Client: The target is elongation factor 1-beta from Thermoplasmata: MAEIYSVYELFPDGDSADVATIAAAVAKAVPAGVEVKKTEVREHVFGLKKVYAEFLLNADDEMIGSKLEDALSGIEGVGSIECVSSTNV
The starting nanobody is: QVQLVESGGGLVQPGGSLRLSCVDSRSIISHYQSNWYRQAPGKERELVAALLRFGVTGYADSVKGRFTISRDNAKNTVYLQMRDLKPEDTAVYYCNLESSNRYIEGPWGQGTQVTVSS

Co-folded model of the target and the binder:
């Protein structure tokens, strides 16, 4: 079984977006073949907040990375996502 | 490689206004967080304004309400509109672009000097 450990940051799409609600939505949003290992609200800069999340991906599905990114981008209130690390494990 | 050129600085009286510009023809500025830093003589460089990719802005407390960061994607230019300038705003101002994990792209530019006379 091929597995990838990925780290993402999710940025809200505006000042009114509720980062805690975004963070809570991550576990419900992930596709089959993705395990959420950690979800955390973190400080970014000047009091602006982001969601930090770690995932374990079943890479037997060659599309798993794009499926995850589509799911994360689809969370209400998310303005952008950024993959900050991706490692074969 | 990102190579940013700052401009728009000058000598201004307290209470005055200036608009700084930052341009890089080699990059797509909208793909990054845009930042303005400043460095006064004898002090460390400090971040004063940030513009995130989706337009969320943040400011240091010392400039909040007086400075506005913005971007014109068609001109690939980042701006810092400074109003109600004070002597303590005297510094060299630098822009940069930031990617993931607070990684700053490319070398610092020459900056643009802002001098607020008292």
């Amino acid at each position: 079984m091929a597995e990838i450990y990925s780290v993402y940051e999710l940025f809200p799409d505006g000042d009114s977006a509720d980062v805690a609600t975004i963070a809570a939505a991550v576990a419900k949003a992930v596709p089959a073949g993705v395990e959420v290992k950690k979800t955390e609200v973190r400080e970014h800069v000047f009091g602006l907040k982001k969601v930090y999340a770690e995932f374990l991906l079943n890479a037997d599905d060659e599309m798993i990375g794009s499926k995850l990114e589509d799911a994360l981008s689809g969370i209400e209130g998310v303005g952008s996502i950024e993959c900050v690390s991706s490692t074969n494990v | 490689q990102v190579q940013l050129v700052e401009s728009g600085g000058g000598l201004v009286q307290p209470g005055g206004s200036l608009r700084l510009s930052c341009v890089d023809s080699r990059s797509i500025i909208s793909h990054y967080q845009s930042n303005w830093y400043r460095q006064a003589p004898g002090k460390e460089r400090e971040l004063v304004a940030a513009l995130l990719r989706f337009g969320v802005t943040g400011y240091a407390d010392s400039v909040k309400g007086r400075f506005t960061i913005s971007r014109d994607n068609a001109k690939n230019t980042v701006y810092l509109q400074m109003r109600d300038l004070k002597p303590e705003d005297t510094a060299v101002y630098y822009c940069n672009l930031e990617s993931s994990n607070r990684y700053i792209e490319g070398p610092w530019g020459q900056g643009t000097q802002v001098t607020v006379s008292s």

Consultant: Every structure here is a prediction, and every statement about binding is inferred from those predictions, not measured.

Client: What does F54N do, numbering straight along each chain?

Consultant: The binder's F54, in CDR2, rests against target D13, G79 and S80. With asparagine, predicted affinity increases sharply, and this becomes the baseline. N54 keeps the G79 contact and hydrogen-bonds to the target's P12 backbone, while CDR3 gains bonds to target E9 and C83. A compact polar group probably suits this exposed backbone better than a ring.

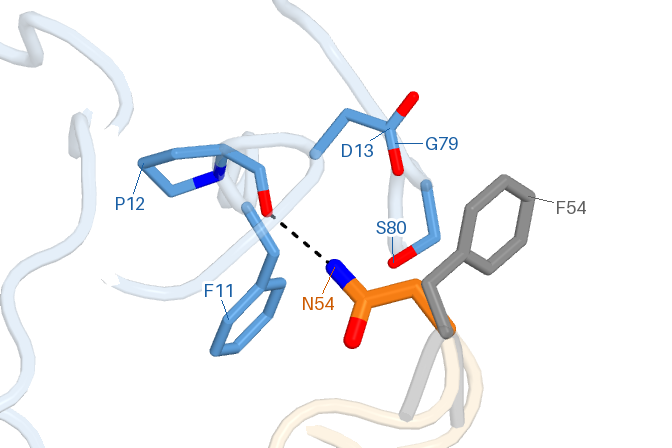
F54N near target P12, D13, G79 and S80, with the old side chain gray, the new one orange and the target blue. Dashes in these pictures mark polar contacts in a single prediction; the text follows the consensus of the predictions, so the two can differ.

Client: And R102E, in CDR3?

Consultant: R102 lies against target V45. The mutation is neutral by the score, so the baseline stays. E102 finds no lasting partner and nearby hydrogen bonds reshuffle, suggesting that the V45 contact is dispensable.

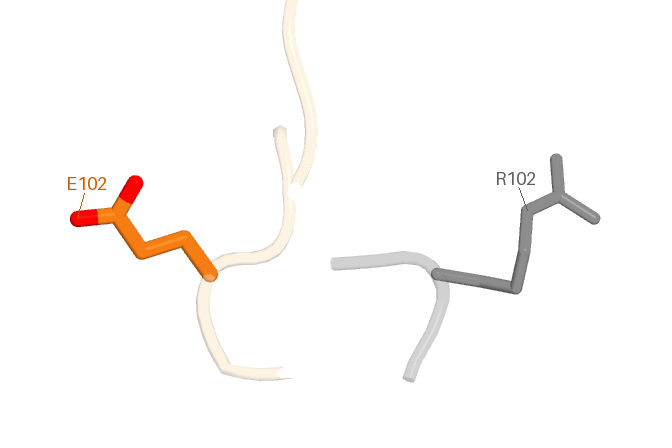
R102E, with the old binder overlaid on the new pose and no target residue close enough to draw.

Client: What about T57F?

Consultant: T57, in CDR2, only grazes target L48. The mutant underperforms badly in silico and is dropped. F57 adds no real contact, while binder L52 loses target F11, N54 loses G79, and S100 loses its bond to C83. The bulky ring may shift the loop.

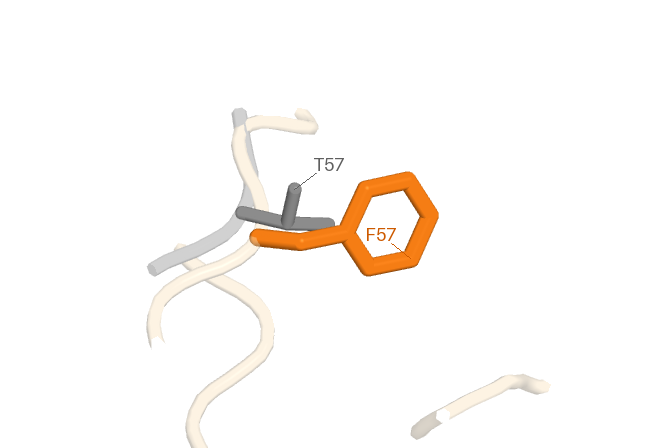
T57F, with no target residue near enough to show.

Client: Suppose N54L/V56N are made together?

Consultant: N54 bonds to the target's P12 backbone and touches G79; V56 sits against target G14 and L48. The pair is computed to be highly unfavorable and is discarded. No reliable binding pose emerges. Losing either the hydrogen bond or the greasy contact could be responsible.

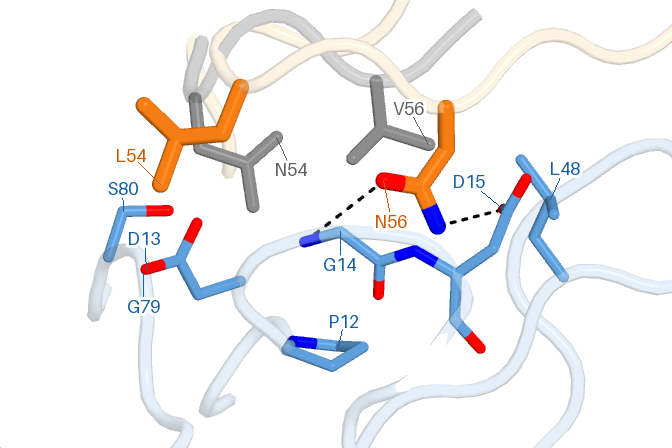
N54L/V56N near target P12, G14, L48 and G79.

Client: How does N54S/E98Y fare?

Consultant: N54 has those same partners, and E98, in CDR3, just brushes target H44. This design is superior by the score and becomes the baseline. S54 keeps G79 without the P12 bond, Y98 leans on H44, and binder S100 bonds to target E9 and E82, although R53 loses its salt bridge to E82. The new ring contact may help, but neither mutation can be credited alone.

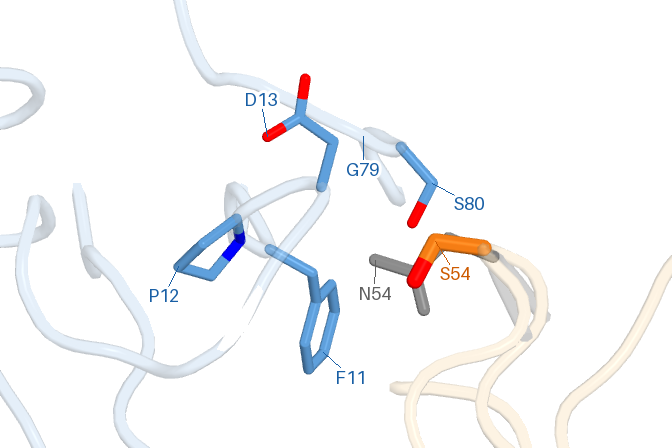
N54S beside target P12, D13, G79 and S80.

Client: What happens with S54Y?

Consultant: S54 touches target G79. The tyrosine version is expected to be a weaker binder, so serine stays. Y54 bonds to the G79 backbone and reaches S80, yet the extra contact doesn't pay. As with phenylalanine, a ring seems too large here.

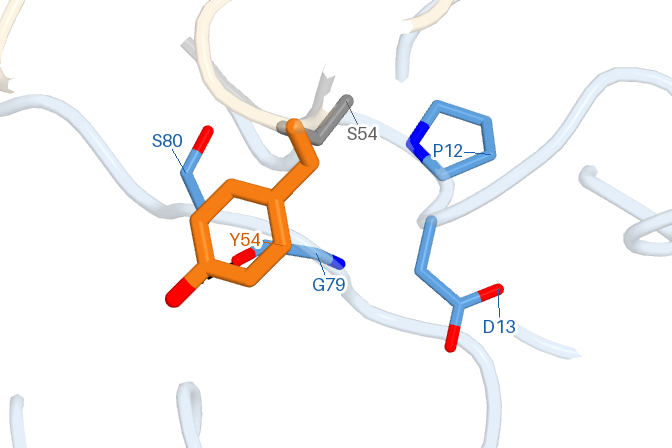
S54Y next to target G79 and S80.

Client: And Y98N/N101S?

Consultant: In CDR3, Y98 contacts target H44 and N101 contacts target V84. Predicted affinity decreases steeply, and the baseline holds. N98 has no steady partner, while S101 bonds to target E9 and, through its backbone, E82. Those bonds may not replace the lost packing, though the two effects can't be separated.

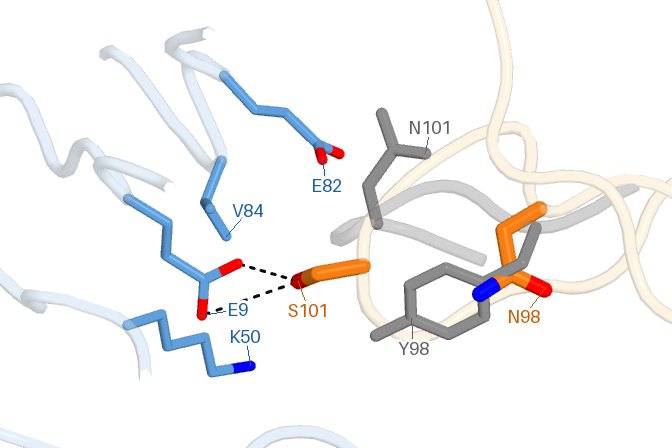
Y98N/N101S near target E9, K50, E82 and V84, with the old binder overlaid on the new pose.

Client: What comes of L52V/N101I?

Consultant: L52, in CDR2, nestles against target H44 and L48, and N101 against V84. The result is far inferior by the score, so neither is kept. V52 touches target F11 instead, and I101 stays on V84. Shortening one side chain or making the other nonpolar could each be costly.

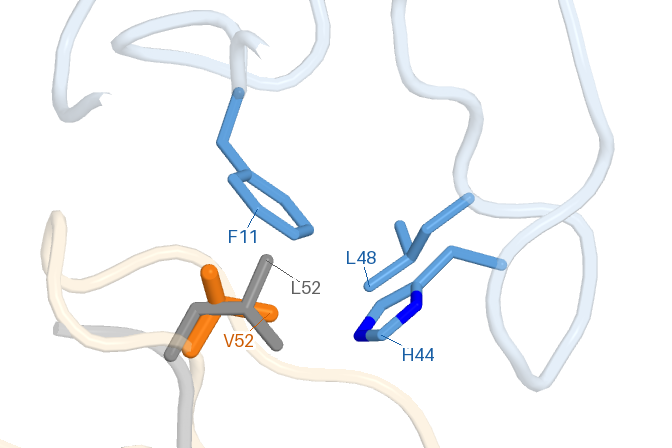
L52V among target F11, H44 and L48.

Client: What does G106N give?

Consultant: G106, in CDR3, has no consistent target contact. The mutant outperforms the baseline in silico and replaces it. N106 has none either, but binder L52 regains target F11, and R53 bonds to the I81 backbone and recovers the E82 salt bridge. Meanwhile Y98 leaves target H44 and S100 leaves E82. The effect looks indirect, perhaps from restraining a flexible loop.

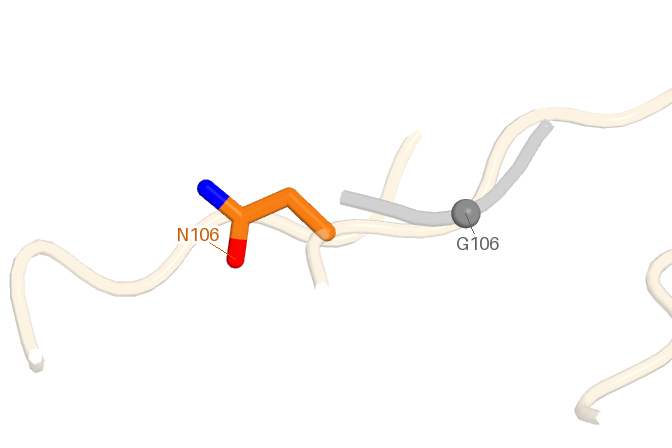
G106N, with the old binder overlaid on the new pose and no target residue within drawing range.

Client: How about N101V?

Consultant: N101 now hydrogen-bonds to the target's C83 backbone. Valine is computed to be unfavorable and is not adopted. V101 touches target E82 and bonds to it through the main chain, but the C83 bond is gone. Asparagine's amide probably suits this strand better, consistent with the earlier pairs that replace it.

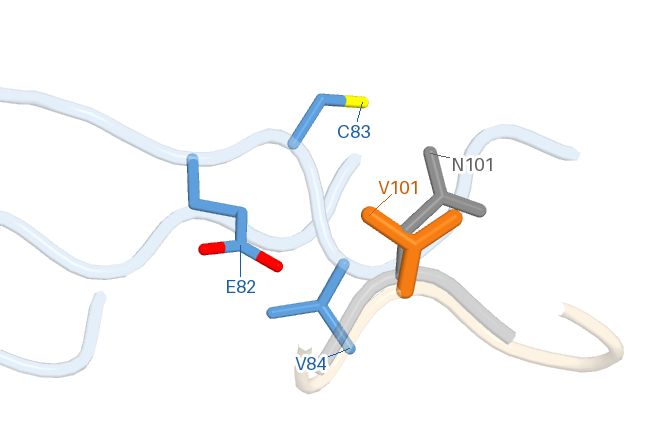
N101V alongside target E82, C83 and V84.

Client: And R102K?

Consultant: R102 now pairs backbone to backbone with target V84 and lies on S85. Predicted affinity is essentially unchanged, so arginine remains. K102 preserves both interactions and adds some V84 packing. The main chain probably matters more than the side chain.

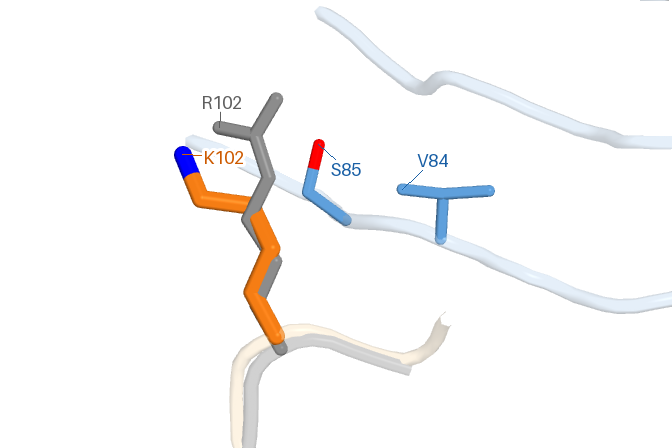
R102K by target V84 and S85.

Client: What does the round with Y59F show?

Consultant: Y59, in CDR2, skims target F46. The two designs perform alike in silico, and the baseline stands. F59 is just as peripheral, so the hydroxyl appears unimportant.

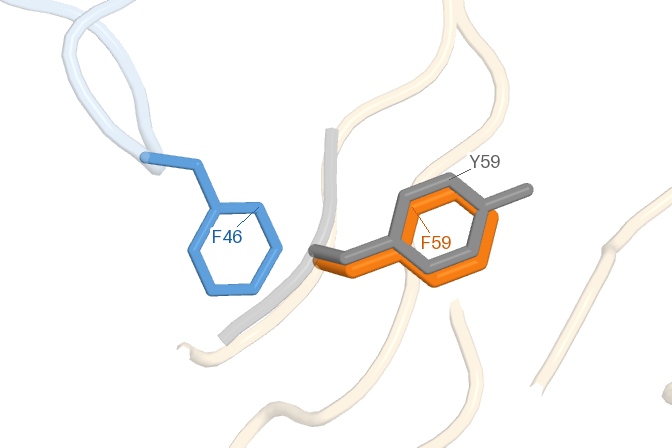
Y59F near target F46.

Client: What about L52E?

Consultant: L52 fits among target F11, H44 and L48. The mutant is comparable by the score and isn't carried forward. E52 only brushes those residues and P12. Trading nonpolar packing for a charge would usually cost something, and the contacts don't explain this tolerance.

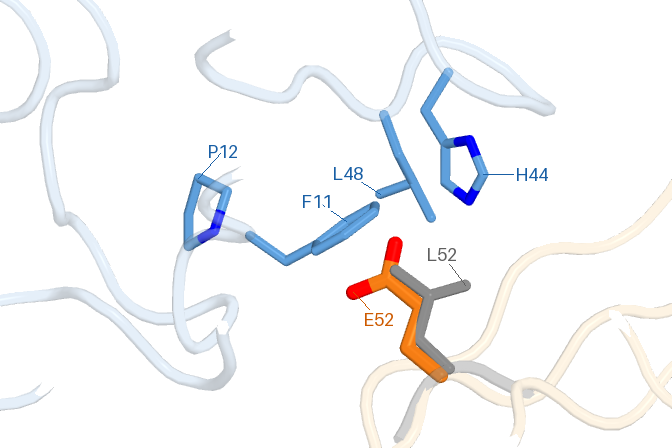
L52E with target F11, P12, H44 and L48.

Client: How does S54K turn out?

Consultant: S54 still rests on target G79. With lysine, predicted affinity decreases, so serine is retained. K54 contacts target S80 instead and forms no salt bridge, again suggesting that a small residue fits best.

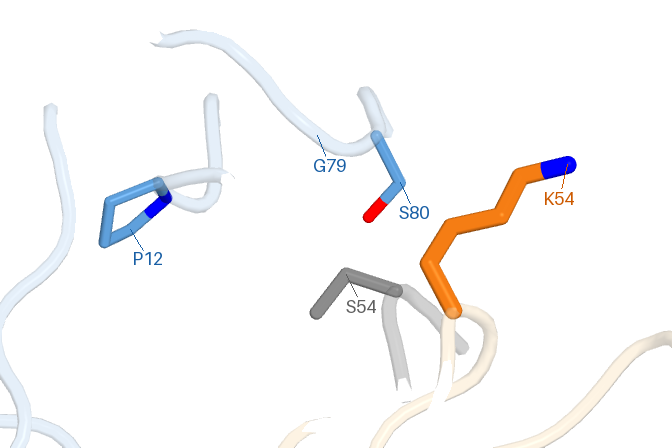
S54K close to target P12, G79 and S80.

Client: And Y59S?

Consultant: Y59 has only its glancing contact with target F46. The mutant is expected to bind about as well, leaving the baseline in place. S59 also grazes F46, so even the ring seems optional.

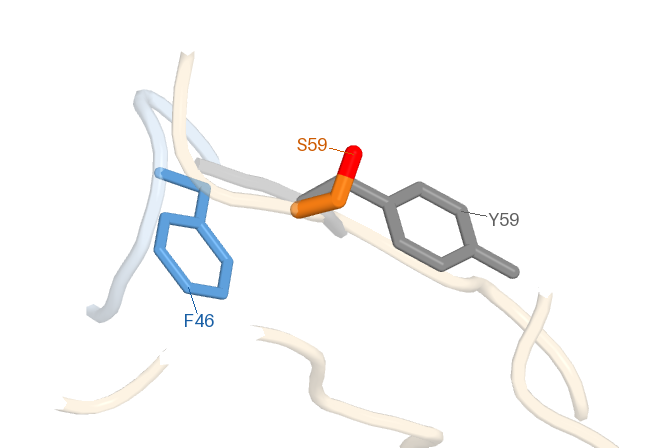
Y59S beside target F46.

Client: What is the effect of T57V?

Consultant: T57 sits at the fringe of target L48. The swap is computed to be neutral and is not kept. V57 is equally marginal. Valine matches threonine's shape, so the trouble with phenylalanine is probably size rather than lost polarity.

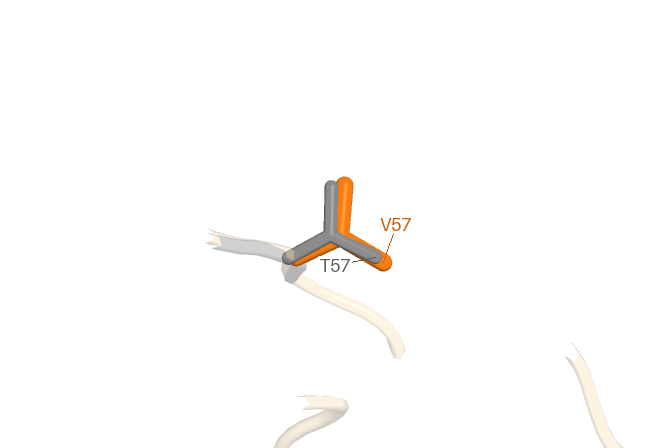
T57V, with no target residue close enough to appear.

Client: What about G58I?

Consultant: G58, in CDR2, lightly touches target F46 and L48. The mutant is expected to be a much weaker binder, so glycine stays. I58 packs against both, but binder A50 loses F46, L52 loses H44, and R53 loses its E82 salt bridge. Despite some gains elsewhere, the added bulk probably displaces its neighbours.

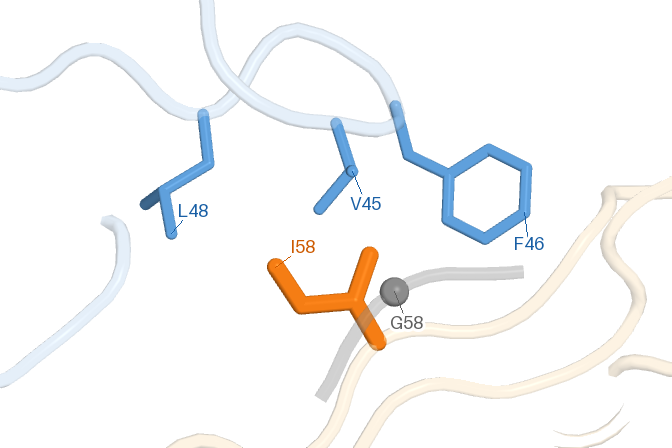
G58I against target V45, F46 and L48.

Client: And S100R/Y103D?

Consultant: In CDR3, S100 bonds to target E9, while Y103 lies on target S85 and bonds to the S86 backbone. The pair underperforms by a wide margin in silico and is rejected. R100 forms a salt bridge with E9 but approaches the target's positive R42 and K50. D103 has no stable contact, and binder R53 loses its bridge to E82. Repulsion and the missing tyrosine are both plausible causes.

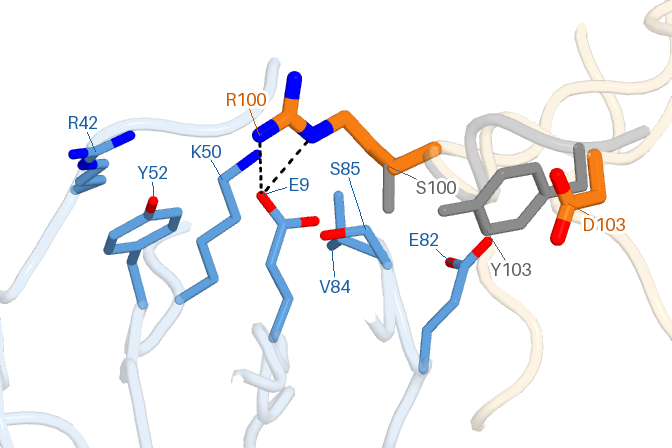
S100R/Y103D near target E9, R42, K50, E82, V84 and S85.

Client: Which design is best overall?

Consultant: The one carrying F54S/E98Y/G106N, which is far superior to the start by the score and has a confidently predicted interface: QVQLVESGGGLVQPGGSLRLSCVDSRSIISHYQSNWYRQAPGKERELVAALLRSGVTGYADSVKGRFTISRDNAKNTVYLQMRDLKPEDTAVYYCNLYSSNRYIENPWGQGTQVTVSS

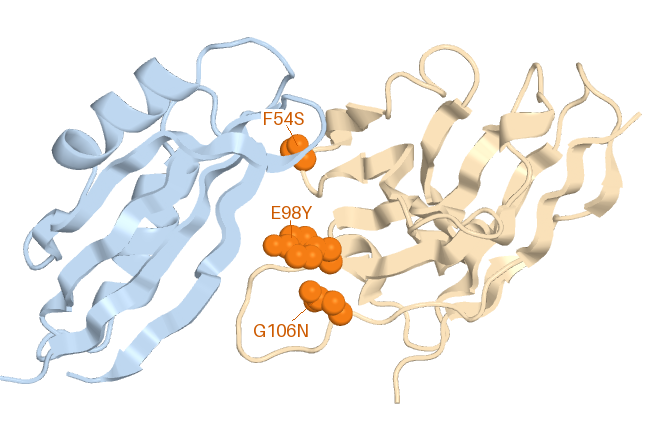
The final complex, with the target pale blue, the binder pale orange and side chains that differ from the start as orange spheres.

Client: So what does this target want from a binder?

Consultant: The predictions favor a nonpolar patch beside a hydrogen-bonded strand. Binder L47, A50 and A60 surround target F46, while L52 and V56 cover L48, although position 52 tolerates glutamate. Binder Q33 bonds to target H44, and R53 supplies a positive partner for E82. In CDR3, S99 and S100 bond to target E82 and E9, and N101, the backbone of 102 and Y103 follow the strand from C83 to S86.

They also favor a small polar residue at binder position 54, glycine at 58, asparagine at 101 and 106, and a compact side chain at 57, while 59 and 102 are permissive. They disfavor large residues at 54, 57 and 58, valine at 101 and, less certainly, a positive charge near target R42 and K50. An added contact is not enough if it comes at the expense of those around it.